# Ranking minibinder variants against a STAS domain protein

The target is a STAS domain-containing protein from Gammaproteobacteria.

Target sequence: MTDTITIDCGQRLSIDQAEALFSEAEKSVHHGGEITLDASAVQFCDTAGLQLLLSLQITLEKTGHRIHWHSLSDAVRETAGYLGLSRALHITDNTEH

Starting binder: SLAERKEDARFLMETIREQMKEMGPEQRKIFKEAFEDFVKEAAKLPRFKGAKEVLEEGLAKLN

A model of the two together, with the target as the first chain:
């Protein structure tokens, strides 16, 4: 049975948080696990944090893995859309209206 | 090691450059402005310690 690790992103998705997620994802993938992020509580999304997560996403794809989103807050969706990273991070666009 | 940290920085910068190719002109301006602050913070991360020059070189290539 492959373990799925769900990581709580907390209230701020900052570059420090993204670095921690990157480290946990590398450890989990190294041991055969999957990484799921719970971003439902995120009230502030750091652009630098999302840029680091993009690097994580592409690193995981090279090894046949990817970030999975359990839940996303509007803050994460809006920041990703603002930066143009929604598709790269596998984040569904908000309804346009 | 320092070599691994430099490779991580190079990979990050290449990834960012590729993502910017998917953006329109206004989107790229927004993203690049945010990214300049990112480079300052990323140079402080353990993952990129000692690789600041690699990050700065990659930033210059985003023009």
């Amino acid at each position: 049975m492959t373990d799925t690790i769900t990581i709580d992103c907390g209230q701020r998705l900052s570059i420090d948080q993204a670095e921690a997620l990157f480290s946990e994802a590398e450890k989990s993938v190294h041991h055969g696990g999957e990484i799921t992020l719970d971003a439902s509580a995120v009230q502030f999304c750091d652009t630098a944090g999302l840029q680091l997560l993009l690097s994580l996403q592409i690193t995981l794809e090279k090894t046949g893995h990817r970030i999975h989103w359990h839940s996303l807050s509007d803050a994460v969706r809006e920041t990703a859309g603002y930066l143009g990273l929604s598709r790269a991070l596998h984040i569904t666009d908000n309804t346009e209206h | 090691s320092l070599a691994e940290r430099k490779e991580d920085a190079r990979f990050l910068m290449e990834t960012i450059r590729e993502q910017m190719k998917e953006m329109g002109p206004e989107q790229r301006k927004i993203f690049k402005e945010a990214f300049e602050d990112f480079v300052k913070e990323a140079a402080k991360l353990p993952r990129f310690k000692g690789a600041k020059e690699v990050l700065e070189e990659g930033l210059a290539k985003l023009n």

All structures and binding effects here are model predictions, so experiments might show something different.

## 1. E41→Q

The thing to know about E41→Q is that it strengthens the predicted interaction with the target. Position 41, in the binder's second helix, rests against target I15 with either side chain. The contact doesn't explain the gain, though a neutral amide may suit that hydrophobic neighbor better than a carboxylate. This variant becomes the template, meaning the best design so far, on which further substitutions are made and judged.

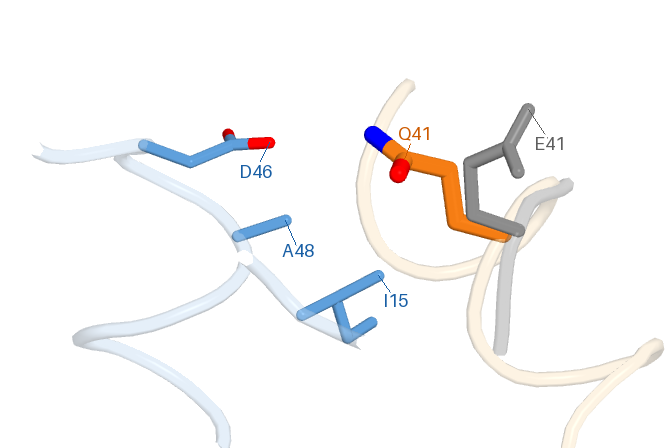
E41→Q, with the old side chain in gray, the new one in orange, and target I15, D46 and A48 in blue. Throughout, dashed lines are the polar contacts of just the one model drawn; the description keeps to bonds found in a majority of the models.

## 2. F38→M

The modelled grip of the F38→M variant loosens sharply. In the template, the ring of F38 reaches from helix 2 to sit among target I15, A48, Q51 and L52. With methionine, the binder cannot be placed reliably, so there are no new contacts to inspect. A flexible chain probably fills this site less well than a flat, rigid ring. F38 stays.

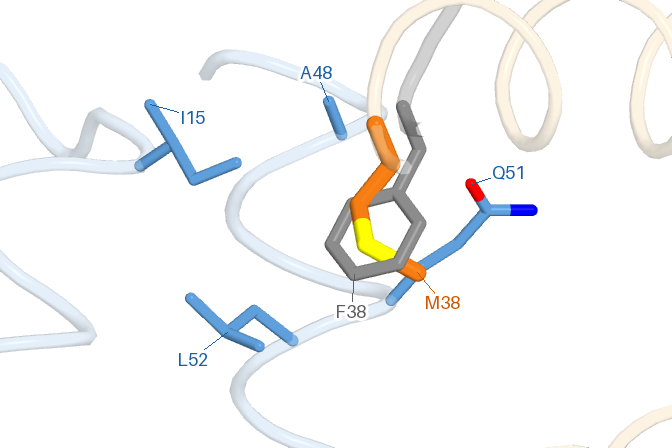
F38→M among target I15, A48, Q51 and L52.

## 3. F31→M

Consider F31→M, which leaves predicted binding about where it is. Phenylalanine at this helix 2 position touches target Q51, L83 and L85; methionine keeps the leucines and lets go of Q51. Either hydrophobic side chain apparently covers the leucines adequately. The template is unchanged.

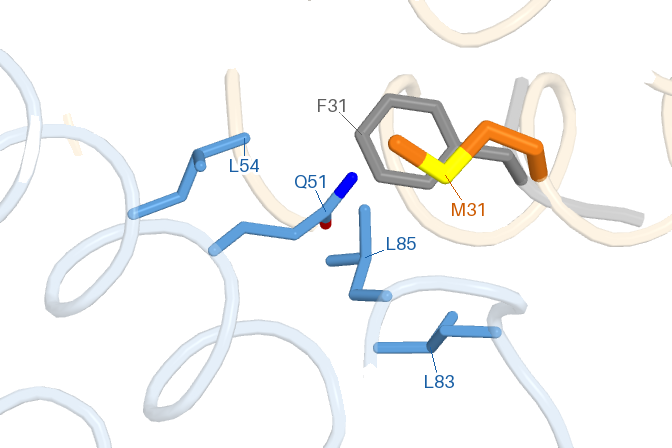
F31→M beside target Q51, L54, L83 and L85.

## 4. Q27→V + A42→I

Q27→V + A42→I vs. the template: far weaker in the prediction. Both positions are in helix 2. Binder Q27 hydrogen-bonds to the backbone of target Y82 and L83 and lies against L83 and G84, while A42 only grazes target I15.

The variant has no trustworthy bound structure. Valine cannot make glutamine's side-chain hydrogen bonds, and isoleucine may be too bulky at 42, but the two effects can't be separated. Neither substitution is kept.

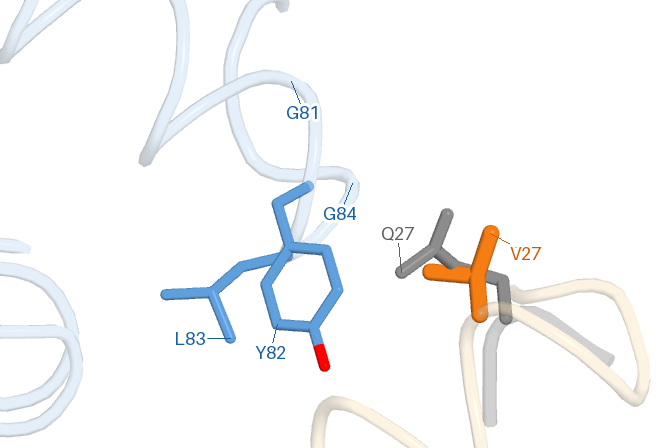
Q27→V, with the variant laid onto the earlier design's pose, near target G81, Y82, L83 and G84.

## 5. F11→D + F35→T

F11→D + F35→T makes computed binding much stronger. In helix 1, F11 leans on target T59 and K62, whereas D11 forms a salt bridge with K62. In helix 2, F35 simply rests on target Q51, whereas T35 hydrogen-bonds to it. Binder L12 also gains contact with target L54 and I58, and binder T15 with L54.

Each substitution gives a polar target residue a polar partner, which plausibly explains the gain, although this variant can't divide the credit. Both enter the template.

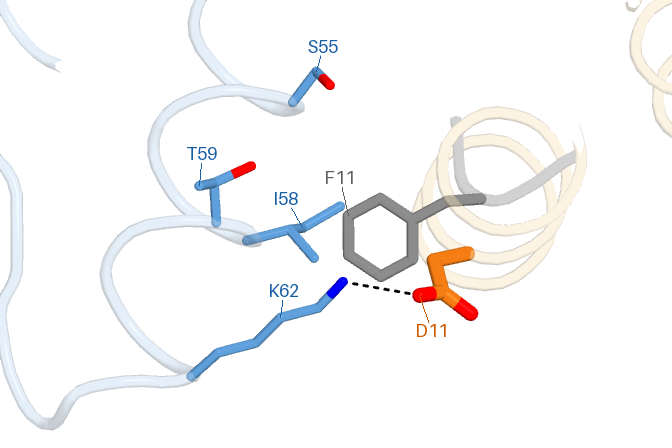
F11→D with target S55, I58, T59 and K62.

## 6. A42→T

With A42→T present, the binder's hold on the target is expected to loosen. Threonine, like alanine, only skims target I15. Elsewhere, binder Q41 loses target I15 and binder L45 loses target L52, while binder S1 and L2 pick up F22 and L52, respectively. A branched side chain may nudge its neighbors out of place without adding a useful contact itself. A42 stays.

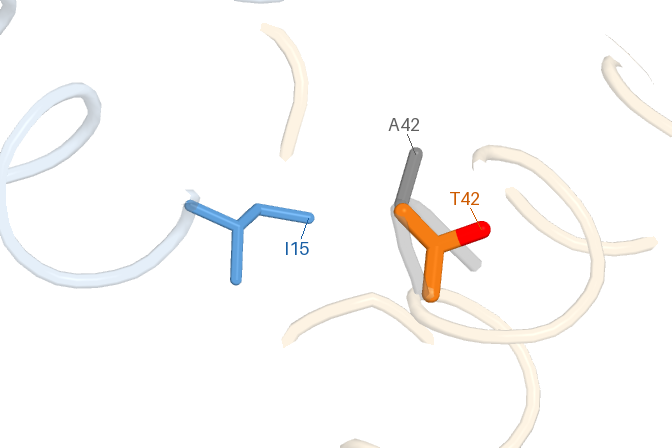
A42→T next to target I15.

## 7. L12→Y

The thing to know about L12→Y is that it weakens the modelled interaction. L12, in helix 1, nestles against target L54, S55 and I58. Tyrosine keeps these and reaches target Q51 with a hydrogen bond, and the backbone of binder A34 bonds to Q51 too. However, binder T15 comes off target L54, and binder Q19 off L85. The larger ring seems to disturb the surrounding fit, and the template keeps leucine.

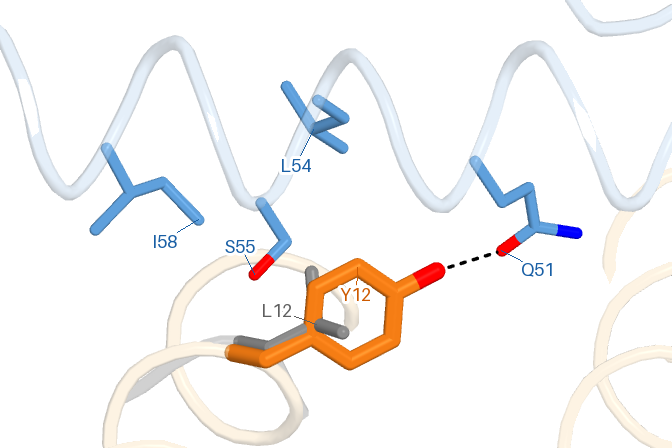
L12→Y against target Q51, L54, S55 and I58.

## 8. F31→R

The predicted grip of the F31→R variant tightens. Arginine preserves phenylalanine's contact with target L83 and L85 and adds hydrogen bonds to target Q51 and the L83 backbone. Nearby, binder Q27 trades its bond to the L83 backbone for one to that of G81, the backbone of binder A34 bonds to Q51, and binder Q19 slips off L85.

Arginine likely does two jobs here: its hydrocarbon stem covers the leucines while its tip donates hydrogen bonds. R31 joins the template.

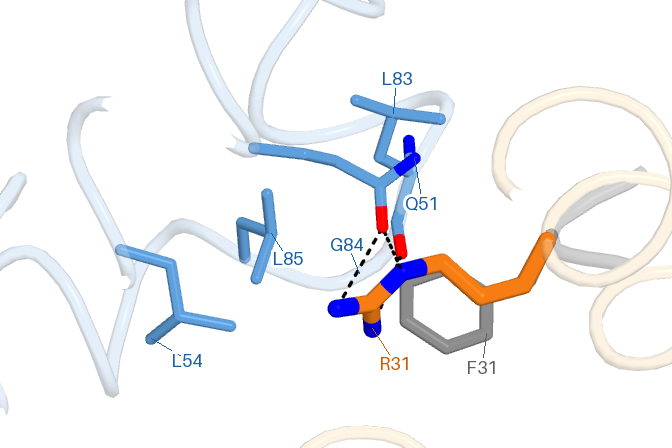
F31→R with target Q51, L54, L83, G84 and L85.

## 9. Q19→I

Consider Q19→I, which worsens predicted binding. Q19, in helix 1, is only marginally in touch with target L54, L85 and A88. Isoleucine settles onto L54, but binder Q27 loses its hydrogen bond to the target G81 backbone. That loss may outweigh the new hydrophobic contact. Q19 is retained.

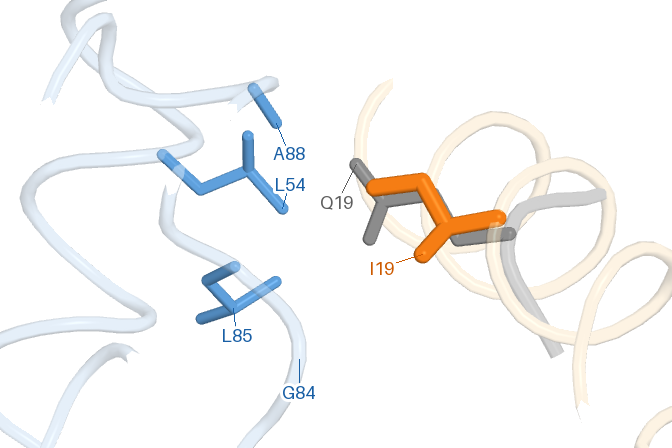
Q19→I near target L54, G84, L85 and A88.

## 10. E7→W

E7→W vs. the template: roughly equivalent, as computed. E7, in helix 1, just brushes target K62, and tryptophan finds no lasting partner. Contacts from binder T15 to target L54 and binder L45 to target E19 drop away at no evident cost. Position 7 appears peripheral, and the substitution is not carried forward.

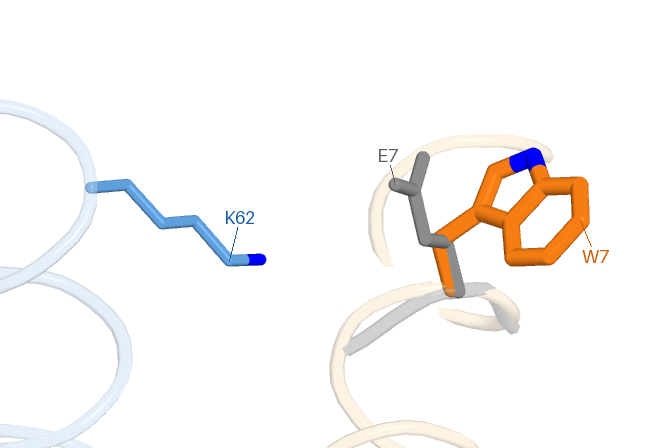
E7→W and target K62.

## 11. D37→L + A42→F

D37→L + A42→F makes predicted binding weaker. Both helix 2 residues sit at the margin, D37 by target T47 and A48, and A42 by target I15. Neither replacement engages the target consistently. Meanwhile, binder F38 loses I15, and binder R47 loses its hydrogen bond to target S23. The cost looks indirect and could come from either substitution, so the template takes neither.

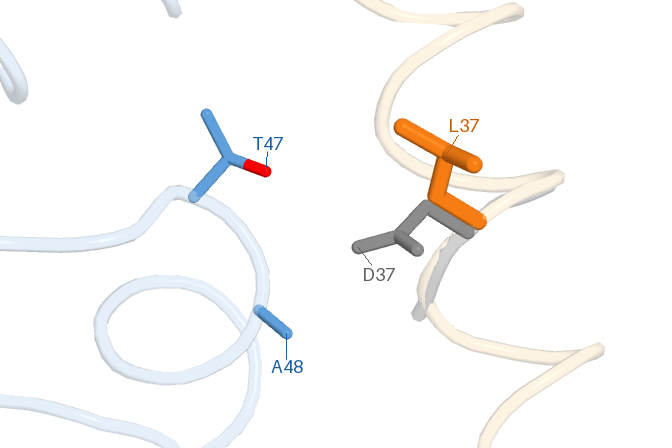
D37→L near target T47 and A48.

## 12. E7→Q

With E7→Q in place, the binder's hold is expected to stay about the same. Glutamine gives up the faint contact with target K62, and binder L45 again leaves target E19. Together with the tryptophan result, this suggests that the charge at 7 matters little. The template keeps E7.

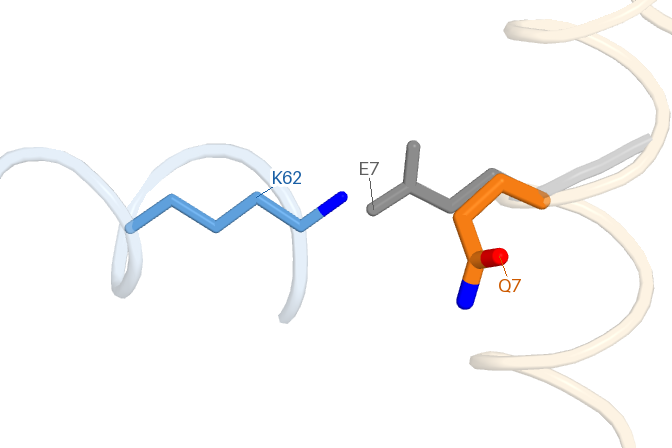
E7→Q and target K62.

## 13. L12→K

The thing to know about L12→K is that it weakens the computed interaction. Lysine hydrogen-bonds to target S55 and the Q51 backbone, but abandons leucine's contacts with L54 and I58. Binder T15 also loses L54, and binder R31 its bond to the target L83 backbone. New polar contacts apparently don't repay the loss of cover on this hydrophobic patch. L12 stays.

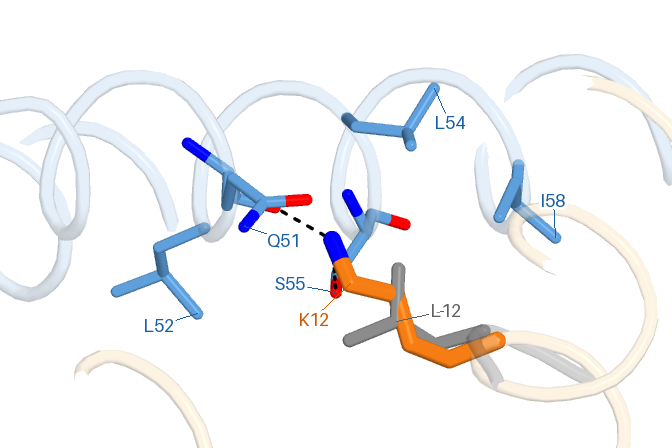
L12→K with target Q51, L52, L54, S55 and I58.

## 14. R47→G

The modelled grip of the R47→G variant loosens. From a binder loop, R47 forms salt bridges with target E19 and E26, hydrogen-bonds to S23 and lies along E19 and F22. Glycine offers only a backbone hydrogen bond to E19.

Binder R5 steps in at F22 and E26, but binder D8 also ends up near the like-charged E26, and several contacts elsewhere lapse. This acidic patch seems best served by the loop arginine, which is kept.

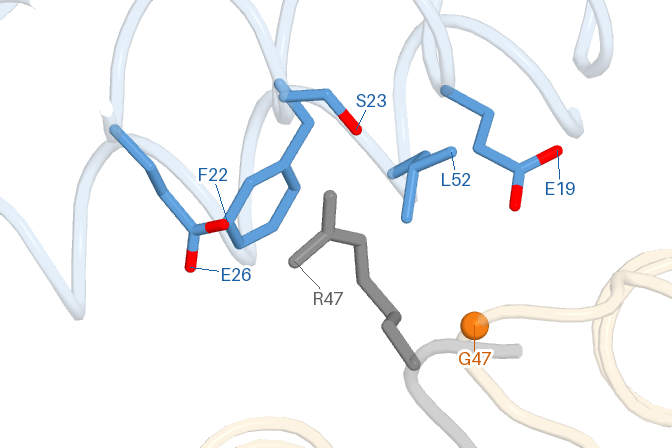
R47→G facing target E19, F22, S23, E26 and L52.

## 15. F38→Y

Consider F38→Y, which greatly worsens predicted binding. Tyrosine touches the same target residues as phenylalanine (I15, A48, Q51 and L52), and only the contact between binder L45 and target E19 disappears. The contacts don't account for so large a drop. One possibility is the cost of burying a hydroxyl with no hydrogen-bond partner. F38 remains.

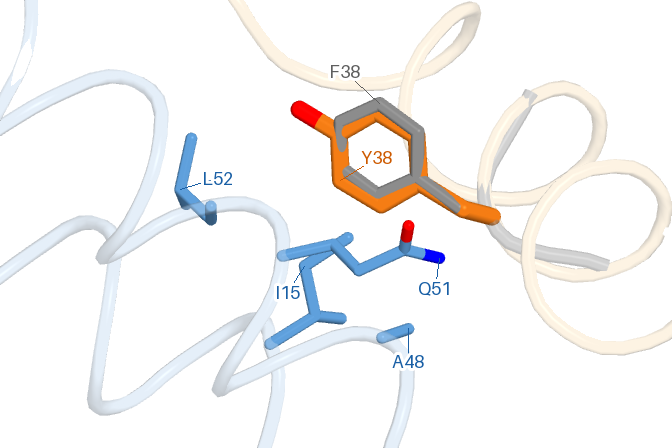
F38→Y among target I15, A48, Q51 and L52.

## 16. I16→T

I16→T vs. the template: about equal in the prediction. I16, in helix 1, lightly touches target Q51 and L54, and threonine grazes only L54. Binder R31 loses its bond to Q51 and binder L45 its contact with target E19, yet neither loss shows in the outcome. The template is left as it is.

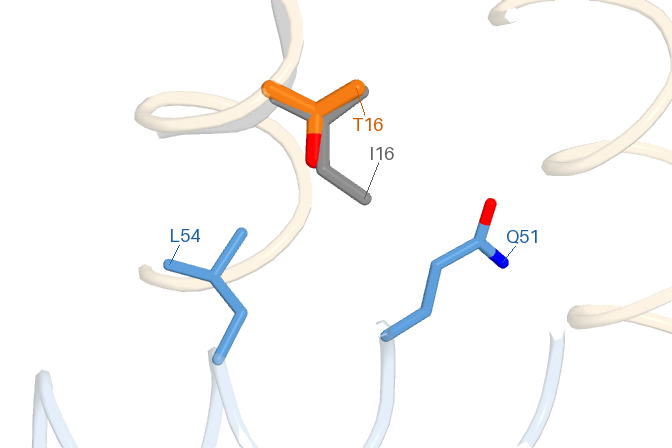
I16→T beside target Q51 and L54.

## 17. T35→F

T35→F makes modelled binding weaker. Restoring the starting residue replaces threonine's hydrogen bond to target Q51 with one from the binder backbone. Binder R31 loses its own bond to Q51, binder T15 leaves target L54, and binder Q27 switches from the target G81 backbone to that of L83.

This isolates position 35 and suggests that a small polar residue fits better beside Q51, though it doesn't reveal what D11 contributes. T35 stays.

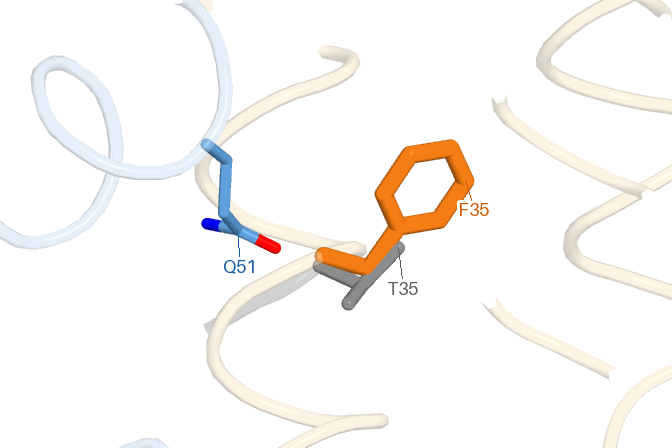
T35→F next to target Q51.

## 18. R31→F + F38→T

With R31→F + F38→T present, the binder's hold is expected to loosen. F31 still covers target L83 and L85 and meets Q51, bonding to it through the backbone, but arginine's side-chain hydrogen bonds are gone. T38 touches target A48 and hydrogen-bonds to Q51, yet falls short of I15 and L52. Among other shifts, binder D8 loses a salt bridge with target K62.

Earlier variants favor both R31 and F38, so each substitution may contribute. Neither is adopted.

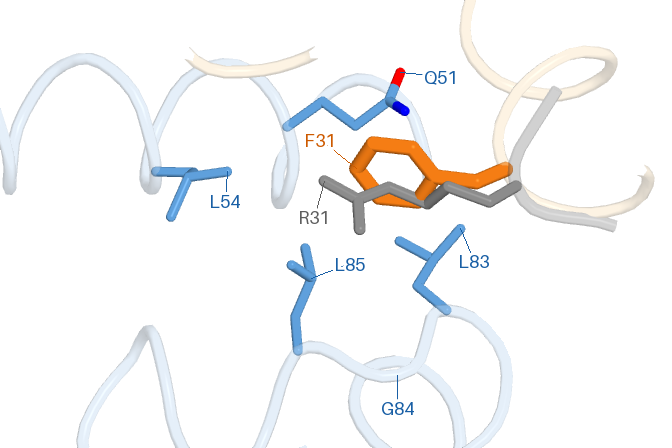
R31→F with target Q51, L54, L83, G84 and L85.

## 19. R31→M + R47→L

The thing to know about R31→M + R47→L is that it severely weakens the predicted interaction. The packing survives, with M31 on target L83 and L85, and L47 on target E19 and F22. What goes is the arginines' polar network: hydrogen bonds to target Q51, S23 and the L83 backbone, and salt bridges to E19 and E26. L47 manages just a backbone bond to E19.

Binder R5 pairs with E26, but the binder's acidic E4 and D8 also draw close to it. Hydrophobic contact alone seems a poor replacement, though each substitution's share is unknown. Both are dropped.

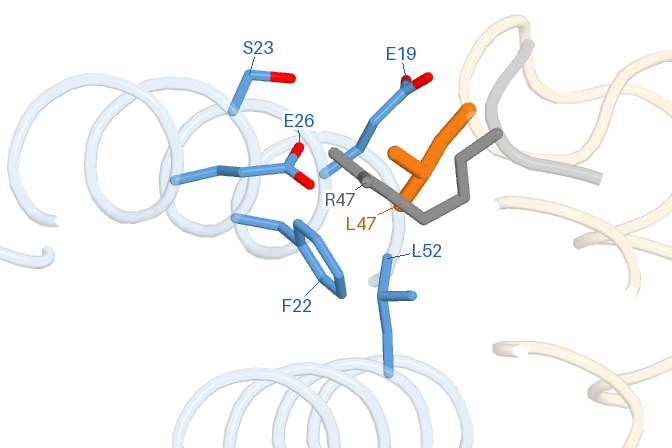
R47→L facing target E19, F22, S23, E26 and L52.

## What this target wants from a binder

The best design is variant 8, which carries F11→D + F31→R + F35→T + E41→Q and is predicted to bind far better than the start.

Final sequence: SLAERKEDARDLMETIREQMKEMGPEQRKIRKEATEDFVKQAAKLPRFKGAKEVLEEGLAKLN

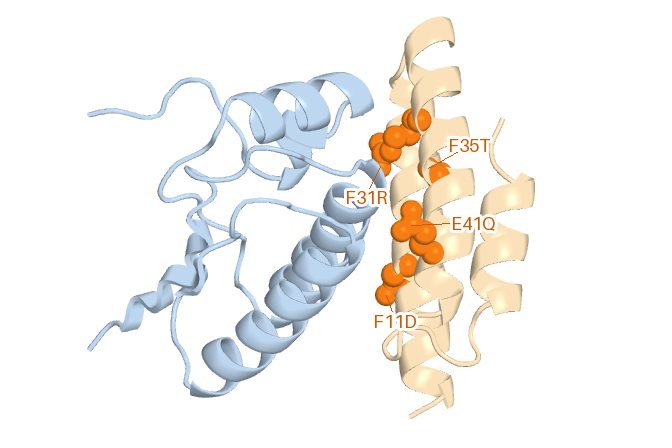
The final complex, with the target in pale blue, the binder in pale orange, and side chains that differ from the start as orange spheres.

The predictions favor closely fitted hydrophobic side chains at two binder positions. Phenylalanine at 38 sits among target I15, A48, Q51 and L52, where even methionine or tyrosine fares much worse. Leucine at 12 covers target L54 and I58 and outranks both tyrosine and lysine.

Around these, they favor polar groups matched to the target. Threonine at 35 and arginine at 31 hydrogen-bond to target Q51, with the arginine also covering L83 and L85. Arginine at 47 pairs with target E19 and E26, and neutral glutamine at 41 beats glutamate beside target I15. Aspartate at 11, opposite target K62, and glutamine at 27, on the target G81 and Y82 backbone, fit the same picture, although neither is tested alone.

The predictions argue against enlarging binder A42, putting isoleucine at 19, or swapping the interface arginines for nonpolar residues. The substitutions tried at 7 and 16 make little difference. A new contact appears worth having only if the surrounding fit survives it.